# Side-chain changes in a nanobody against a bacterial acetyltransferase

The target is a bacterial acetyltransferase, or possibly one domain of it. The site combines a loop near its N-terminus with a helical surface of mixed hydrophobic and polar residues.

Target sequence: MSEPTEMTTHDPVTVEDLALVIEELEQYRERLLNETVTTAQRAKLSKSKAMSNLEPILAQIDNQLQILRDQQANLSSTH

Starting nanobody: QVQLQESGGGLVQAGGSLRLSCTTSGLTFSIYAMSWFRQAPGEEREFVGAIRVVGGRTDYADSVKGRFTISRDNAKNTFYLQMNSLKTEDTAVYYCAAKSYPNIGRRDGYDYWGQGTQVTVSS

Predicted starting complex, target first:
């Protein structure tokens, strides 16, 4: 009996696992945003400056999310 | 553009330890995983282990599990392969490689490779 959820890093990501990869990256994006805002608030730092430093990083993550969502949509529409 | 360079290879006695480094430049959130491979003369290239860039999850080939560990120094853009309890059969050229998100559905989807570093384990 195979382990039901152990997606290994080396094995190819299946169509079924693509949603898990997207969710993982979305959750990382949310954590990064929340931690940046919380840290700035606790340190009484400018929220605007903290967000300025974060924005290029979020843009990179959002680009990868768009690529993955396009892949997901293409596979779903062809089946 | 991601560039990878391995270092730390050399000659070591069986039972010894060695740490390989993979220094990255241009590592972005386009990279899904970093992996180590090895190839002995006359052999096919063999997966050794991998680490997910987001989250840090690792997995290893059965032949090295329990002896080898992959880690990341987030501040230095460097990934490590710690090799303990080395055996003569671990002798090979070791390569680090990176797989980007567009290629996650492919076993052979490693976009970027280092040049390799020689590890020789003597009896």
């Amino acid at each position: 009996m195979s382990e039901p959820t152990e997606m290994t890093t080396h094995d190819p990501v299946t169509v079924e696992d693509l949603a898990l990869v997207i969710e993982e990256l979305e959750q990382y994006r949310e954590r990064l945003l929340n931690e940046t805002v919380t840290t700035a608030q606790r340190a009484k730092l400018s929220k605007s400056k903290a967000m300025s430093n974060l924005e290029p990083i979020l843009a990179q993550i959002d680009n990868q999310l768009q690529i993955l969502r396009d892949q997901q949509a293409n596979l779903s529409s062809t089946h | 553009q991601v560039q990878l360079q391995e270092s730390g290879g050399g000659l070591v006695q069986a039972g010894g330890s060695l740490r390989l480094s993979c220094t990255t430049s241009g590592l972005t959130f386009s990279i899904y995983a970093m992996s180590w491979f090895r190839q002995a003369p006359g052999e096919e290239r063999e997966f050794v282990g991998a680490i997910r860039v987001v989250g840090g999850r690792t997995d290893y080939a059965d032949s090295v599990k329990g002896r080898f560990t992959i880690s990341r120094d987030n501040a230095k853009n460097t990934f490590y392969l710690q090799m303990n309890s080395l055996k003569t059969e671990d002798t090979a050229v070791y390569y680090c490689a990176a797989k980007s998100y567009p290629n996650i559905g492919r076993r052979d989807g490693y976009d970027y490779w280092g040049q390799g570093t020689q590890v020789t384990v003597s009896s």

All structures and binding outcomes here are computed, and none comes from an assay. Numbering is sequential along each chain, with no antibody scheme. Every change is in the binder, and each trial is compared with the current lead, initially the starting nanobody.

## Trial 1: I104V

Predicted binding drops sharply with I104V. Ile104 in CDR3 packs against target Val13, Val21 and Leu68 and shares a backbone hydrogen bond with Val13. The variant has no reliable pose, but valine's shorter reach may matter in this arrangement.

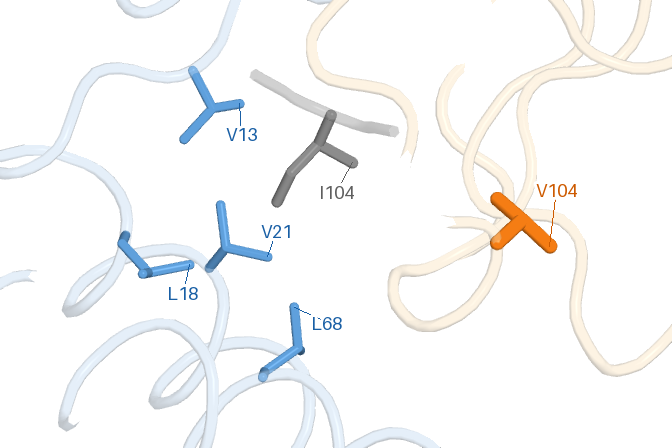
I104V overlaid on the earlier pose near target Val13, Val21 and Leu68, with the old side chain gray, the new one orange and target residues blue. Dashes in these pictures mark polar contacts in a single prediction; the text follows the consensus of the predictions, so the two can differ.

## Trial 2: F29L/A33L/P102K

This variant is a keeper, predicted to bind better. The pose shifts, and CDR1 position 29 trades target Tyr28 and Ile57 for Gln60 and Ile61. Leu33 packs on target Thr9, which alanine only grazed. In CDR3, Lys102 keeps proline's backbone hydrogen bond to target Gln71 but loses its packing on Ile67.

Binder Ile104 gains target Leu18 and loses its hydrogen bond to Val13. No single change can take the credit, and all three carry forward.

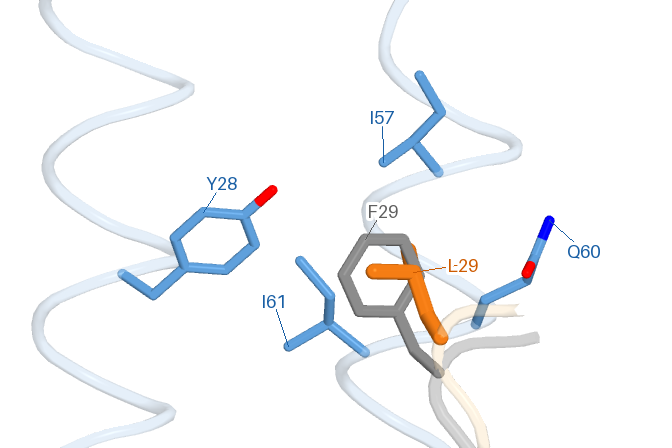
F29L beside target Tyr28, Ile57, Gln60 and Ile61.

## Trial 3: R52L/G105P/Y110T

With these changes, the binder is expected to bind far less tightly, and no dependable pose emerges. Leucine cannot reproduce the salt bridge from CDR2's Arg52 to target Glu24. Gly105 and Tyr110 have little target contact, though proline could distort CDR3.

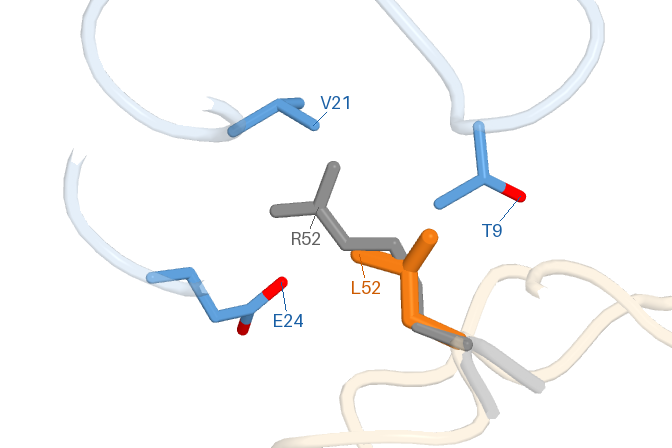
R52L overlaid on the earlier pose near target Thr9, Val21 and Glu24.

## Trial 4: Y32M/V54N/Y101W

The modelled effect on binding is strongly detrimental, leaving the pose uncertain. In the current lead, Tyr32 meets target Val21, Val54 meets Leu25 and Tyr28, and CDR3's Tyr101 covers Val21, Leu25, Gln64 and Leu68. Polar asparagine or bulky tryptophan may fit this largely hydrophobic surface poorly.

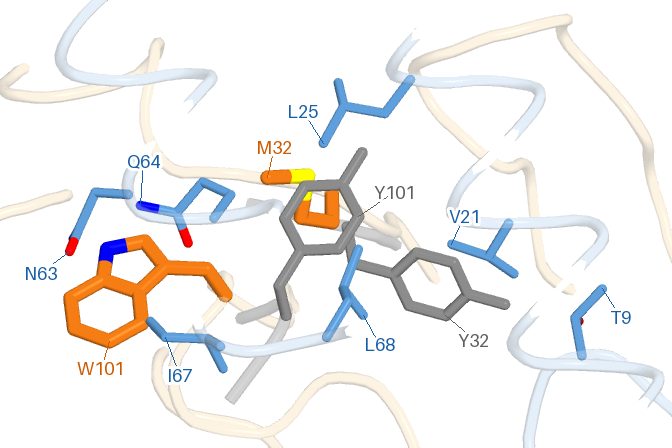
Y101W and Y32M overlaid on the earlier pose near target Val21, Leu25, Gln64 and Leu68.

## Trial 5: G105L

According to the prediction, G105L binds better than the current lead, and it is kept. Glycine only brushes target residues 11 to 13, whereas leucine packs on Val13 and Leu75, plausibly covering exposed hydrophobic surface. As the pose shifts, binder Ile104 exchanges target Leu18 for Val13, and Lys102 loses its hydrogen bond to Gln71.

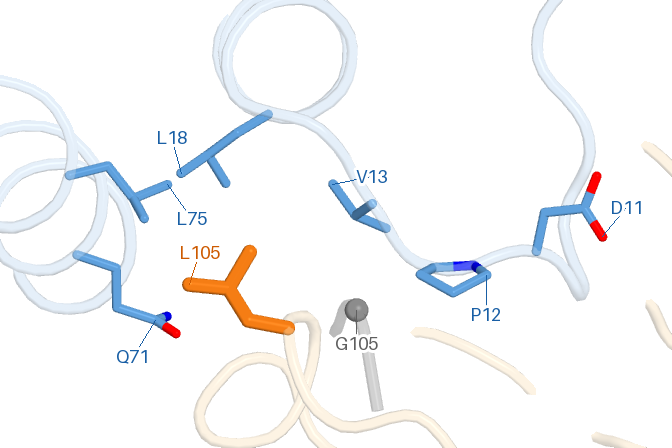
G105L near target Pro12, Val13 and Leu75.

## Trial 6: R107F/G109I

Predicted binding is essentially unchanged, so the current lead stays. Neither CDR3 position has a steady contact beforehand. Phe107 reaches target Pro12 and Ile109 finds no lasting partner, so an extra contact need not bring a gain.

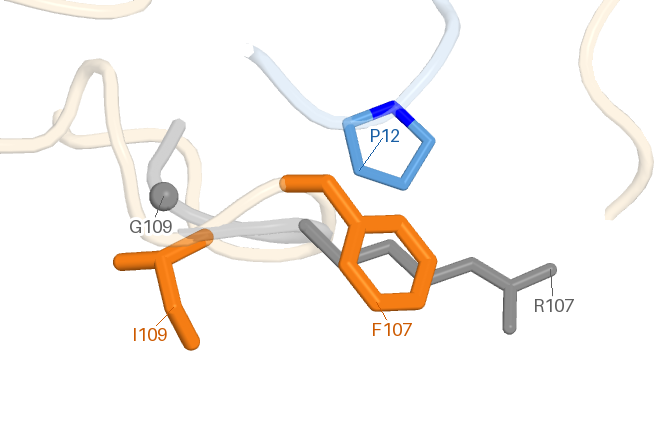
R107F and G109I with target Pro12.

## Trial 7: L29F/T58V/Y101D

This variant is dropped, with far weaker predicted binding and no trustworthy pose. Leu29 normally contacts target Gln60 and Ile61, while Thr58 hardly reaches Thr9. The likeliest culprit is Asp101, which puts a short, charged group where a ring covered target Val21, Leu25 and Leu68.

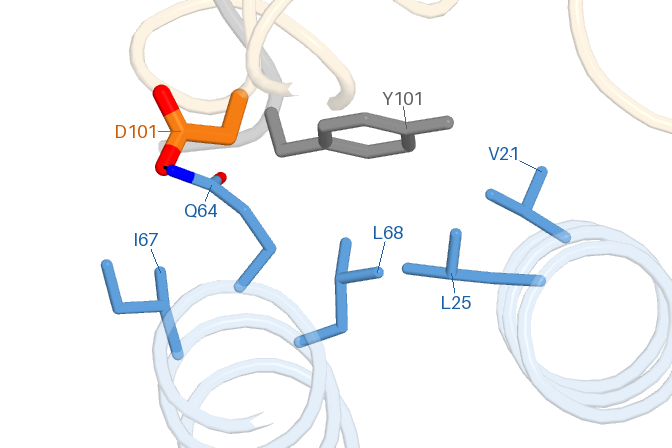
Y101D among target Val21, Leu25, Gln64 and Leu68.

## Trial 8: L29T/I104T

The binder is expected to bind much less tightly, and its placement is unresolved. Threonine shortens and adds polarity to both Leu29, against target Gln60 and Ile61, and Ile104, against Val13, Val21 and Leu68. Poorer hydrophobic packing at either spot could explain it.

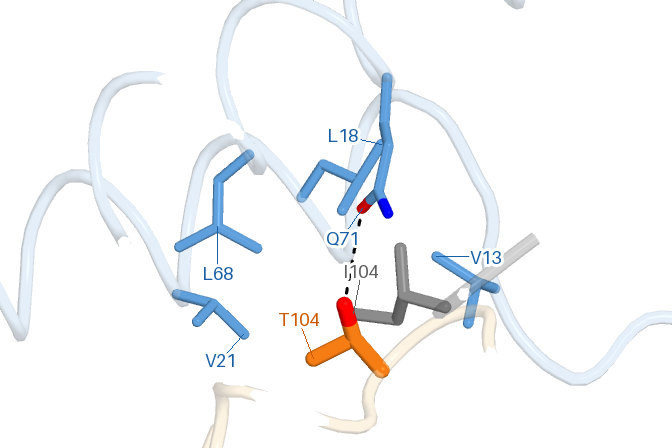
I104T near target Val13, Val21 and Leu68.

## Trial 9: Y32V/R52Y/Y110H

The computed effect is again very unfavorable, with no convincing pose. The changes remove Tyr32's ring from target Val21 and Arg52's charge from Glu24, while Tyr110 has no steady contact to lose. Their individual costs cannot be separated.

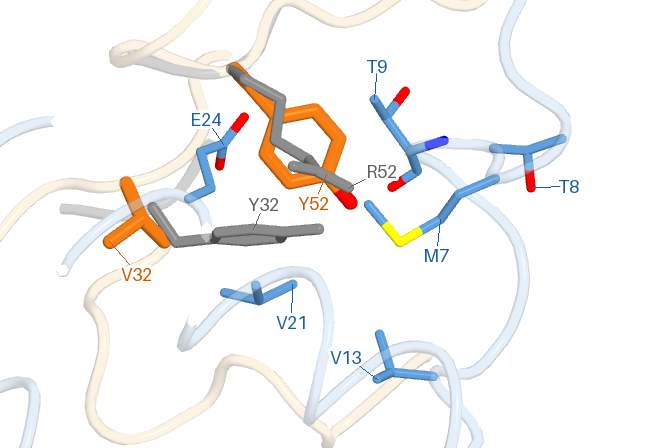
R52Y and Y32V overlaid on the earlier pose near target Thr9, Val21 and Glu24.

## Trial 10: V54K/T58F

The prediction puts this CDR2 pair far below the current lead, without a settled pose. Val54 packs on target Glu24 and Tyr28, and Thr58 only skims Thr9. Lysine might seem a natural partner for Glu24, but its length may be awkward here.

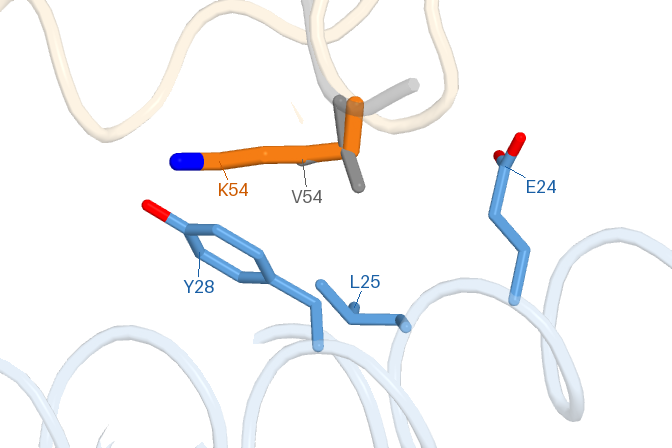
V54K overlaid on the earlier pose near target Glu24, Leu25 and Tyr28.

## Trial 11: L33G/R52L/K102Q

Predicted binding decreases. Positions 33 and 52 both let go of target Thr9, and the salt bridge to Glu24 disappears, losses that plausibly explain the decline. Gln102, like lysine, only grazes target Ile67 and Gln71.

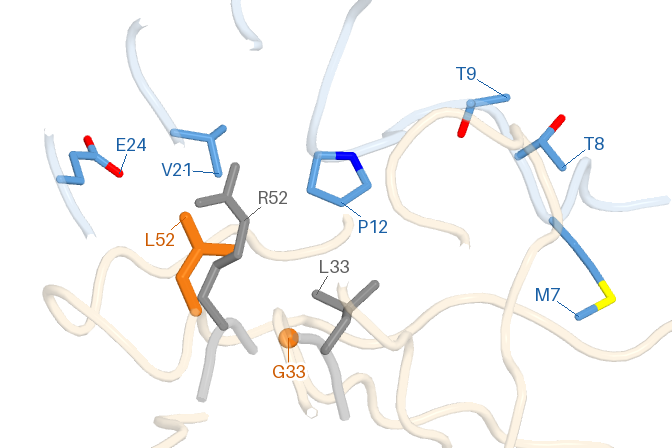
R52L and L33G near target Thr9, Val21 and Glu24.

## Trial 12: R52I/I104V/L105R

This variant shows no real gain or loss in predicted binding and is not kept. Ile52 retains target Thr9 without the salt bridge. Val104 loses target Val21 and Leu68 but keeps Val13 and hydrogen-bonds to its backbone. Arg105 also bonds to that backbone and still packs on Leu75.

The new bonds may offset the losses. Evidently valine at 104, so costly in trial 1, can be tolerated in another setting, as can losing Arg52.

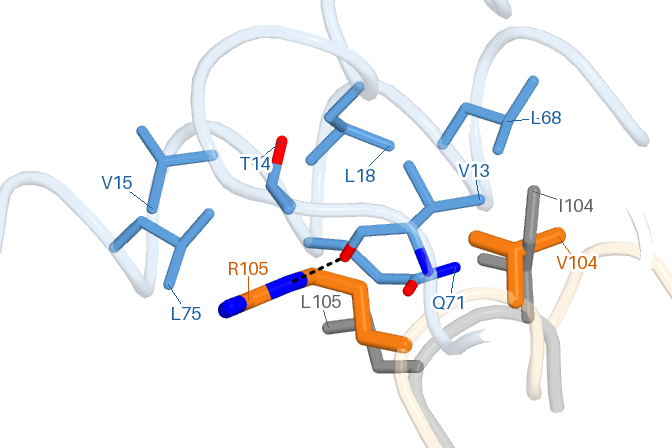
I104V and L105R near target Val13, Leu68 and Leu75.

## Trial 13: V54Y/Y101W/Y110S

Binding is expected to be far weaker, and no reliable pose is found. Larger rings replace Val54, beside target Glu24 and Tyr28, and Tyr101, between Val21, Leu25, Gln64 and Leu68. Crowding is plausible, while position 110 has no steady contact at stake.

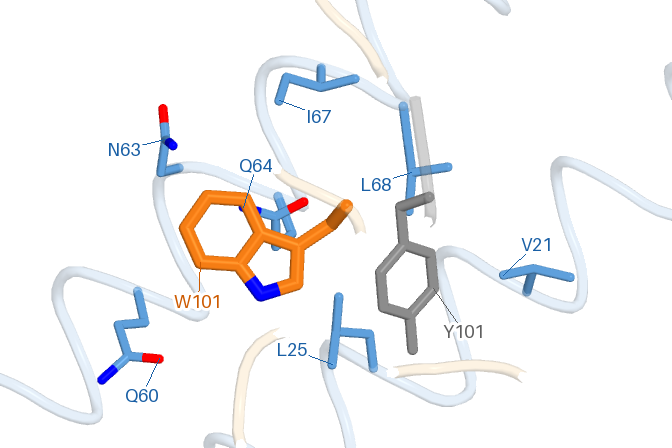
Y101W overlaid on the earlier pose near target Val21, Leu25, Gln64 and Leu68.

## Trial 14: V54Y

Alone, V54Y is strongly detrimental to predicted binding, so it could account for the previous result. Tyrosine keeps target Tyr28 and trades Glu24 for Leu25, while binder Tyr101 loses its backbone hydrogen bond to Gln71. The bulkier residue may keep the nanobody from seating properly.

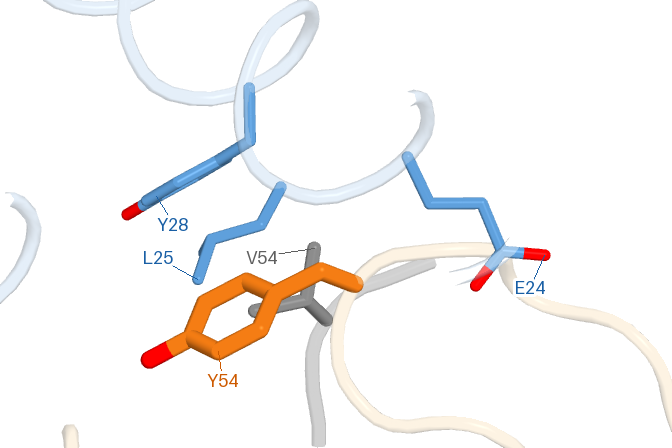
V54Y beside target Glu24, Leu25 and Tyr28.

## Trial 15: Y32G/D59Y

This pair is predicted to bind better than the current lead, and both changes carry forward. Gly32 gives up target Val21. In CDR2, Asp59 packed on target Thr9, whereas Tyr59 packs on Pro12 and Val13 and hydrogen-bonds to Asp17. A ring with a hydroxyl suits that mixed surface.

The pose shifts: binder Arg52 picks up target Val21, Leu33 reaches Val13, and framework Phe47 moves from His10 to Pro12. Binder Ile104 loses target Val21 and Leu68. Glycine may make room for this, but neither change is tested alone.

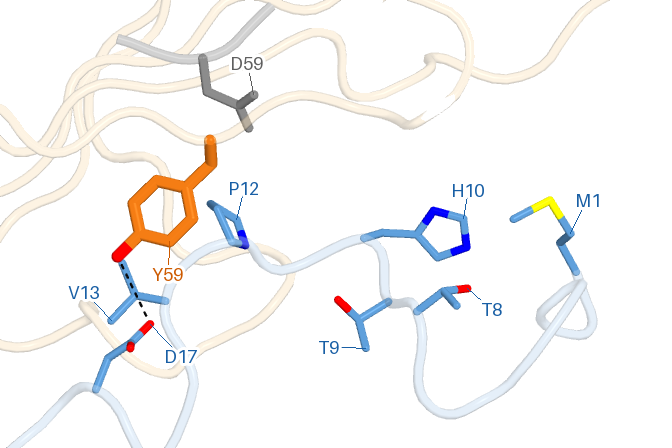
D59Y near target Thr9, Pro12, Val13 and Asp17.

## Trial 16: S30L/A50P

Predicted binding falls steeply, and the pose becomes uncertain. Ser30 only brushes target Gln64, and Ala50 packs on Pro12. These modest contacts explain little, though proline could disturb the strand leading into CDR2.

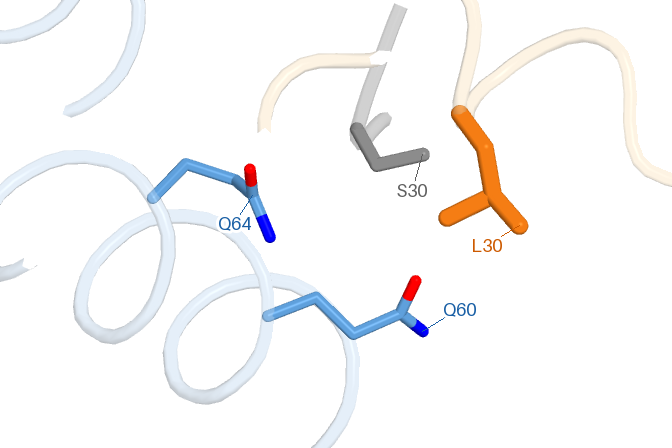
S30L overlaid on the earlier pose near target Gln60 and Gln64.

## Trial 17: Y59L/Y101L

This variant is dropped, with much worse predicted binding and no dependable pose. Leu59 lacks the hydroxyl to bond with target Asp17, and Leu101 offers less surface to Val21, Leu25, Gln64 and Leu68. Hydrophobicity alone seems insufficient for at least one position.

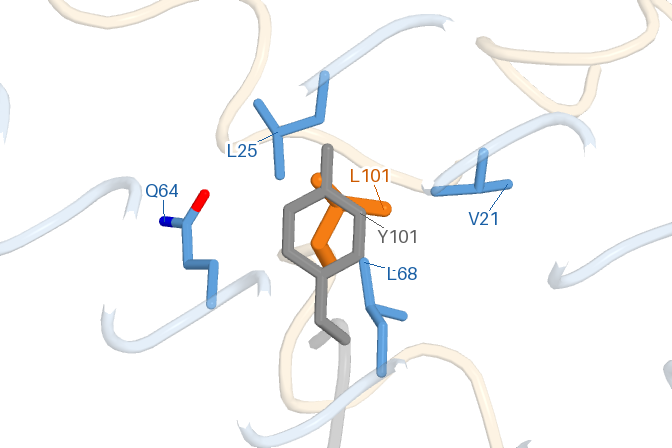
Y101L among target Val21, Leu25, Gln64 and Leu68.

## The resulting design

The best design comes from trial 15 and carries F29L/Y32G/A33L/D59Y/P102K/G105L. It is predicted to bind far better than the start, with a confidently modelled interface.

Final sequence: QVQLQESGGGLVQAGGSLRLSCTTSGLTLSIGLMSWFRQAPGEEREFVGAIRVVGGRTYYADSVKGRFTISRDNAKNTFYLQMNSLKTEDTAVYYCAAKSYKNILRRDGYDYWGQGTQVTVSS

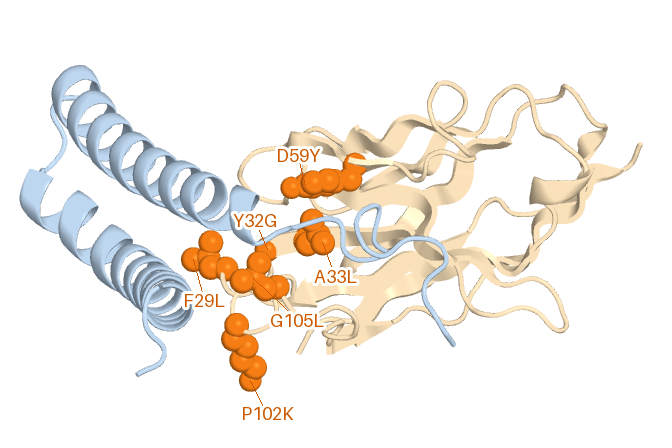
The final complex, with the target pale blue, the binder pale orange and side chains that differ from the start as orange spheres.

## What this target wants

The predictions favor hydrophobic coverage of the target's N-terminal loop. Binder Leu33, Tyr59, Ile104 and Leu105 converge on target Val13, while Phe47, Ala50 and Tyr59 cover Pro12. Leucine at 105 is the only gain isolated to one change, and tyrosine at 59 adds a hydrogen bond to target Asp17.

On the helices, they favor a compact valine at 54 against target Glu24, Leu25 and Tyr28, leucine at 29 by Gln60, and tyrosine at 101 across Val21, Leu25, Gln64 and Leu68. Every variant replacing Tyr101 fares much worse, though always with other changes present.

Positive charges complement the target's acids: binder Arg52 pairs with Glu24, Lys99 with Asp11 and Arg107 with Glu3. Both arginines can be replaced in some combinations without predicted loss.

The clearest things to avoid are a bulky ring at 54 and shortening Ile104 on its own, the latter shown only in the starting design. Polar residues at 54 or 104 and prolines at 50 or 105 also look risky, on evidence from combined changes alone.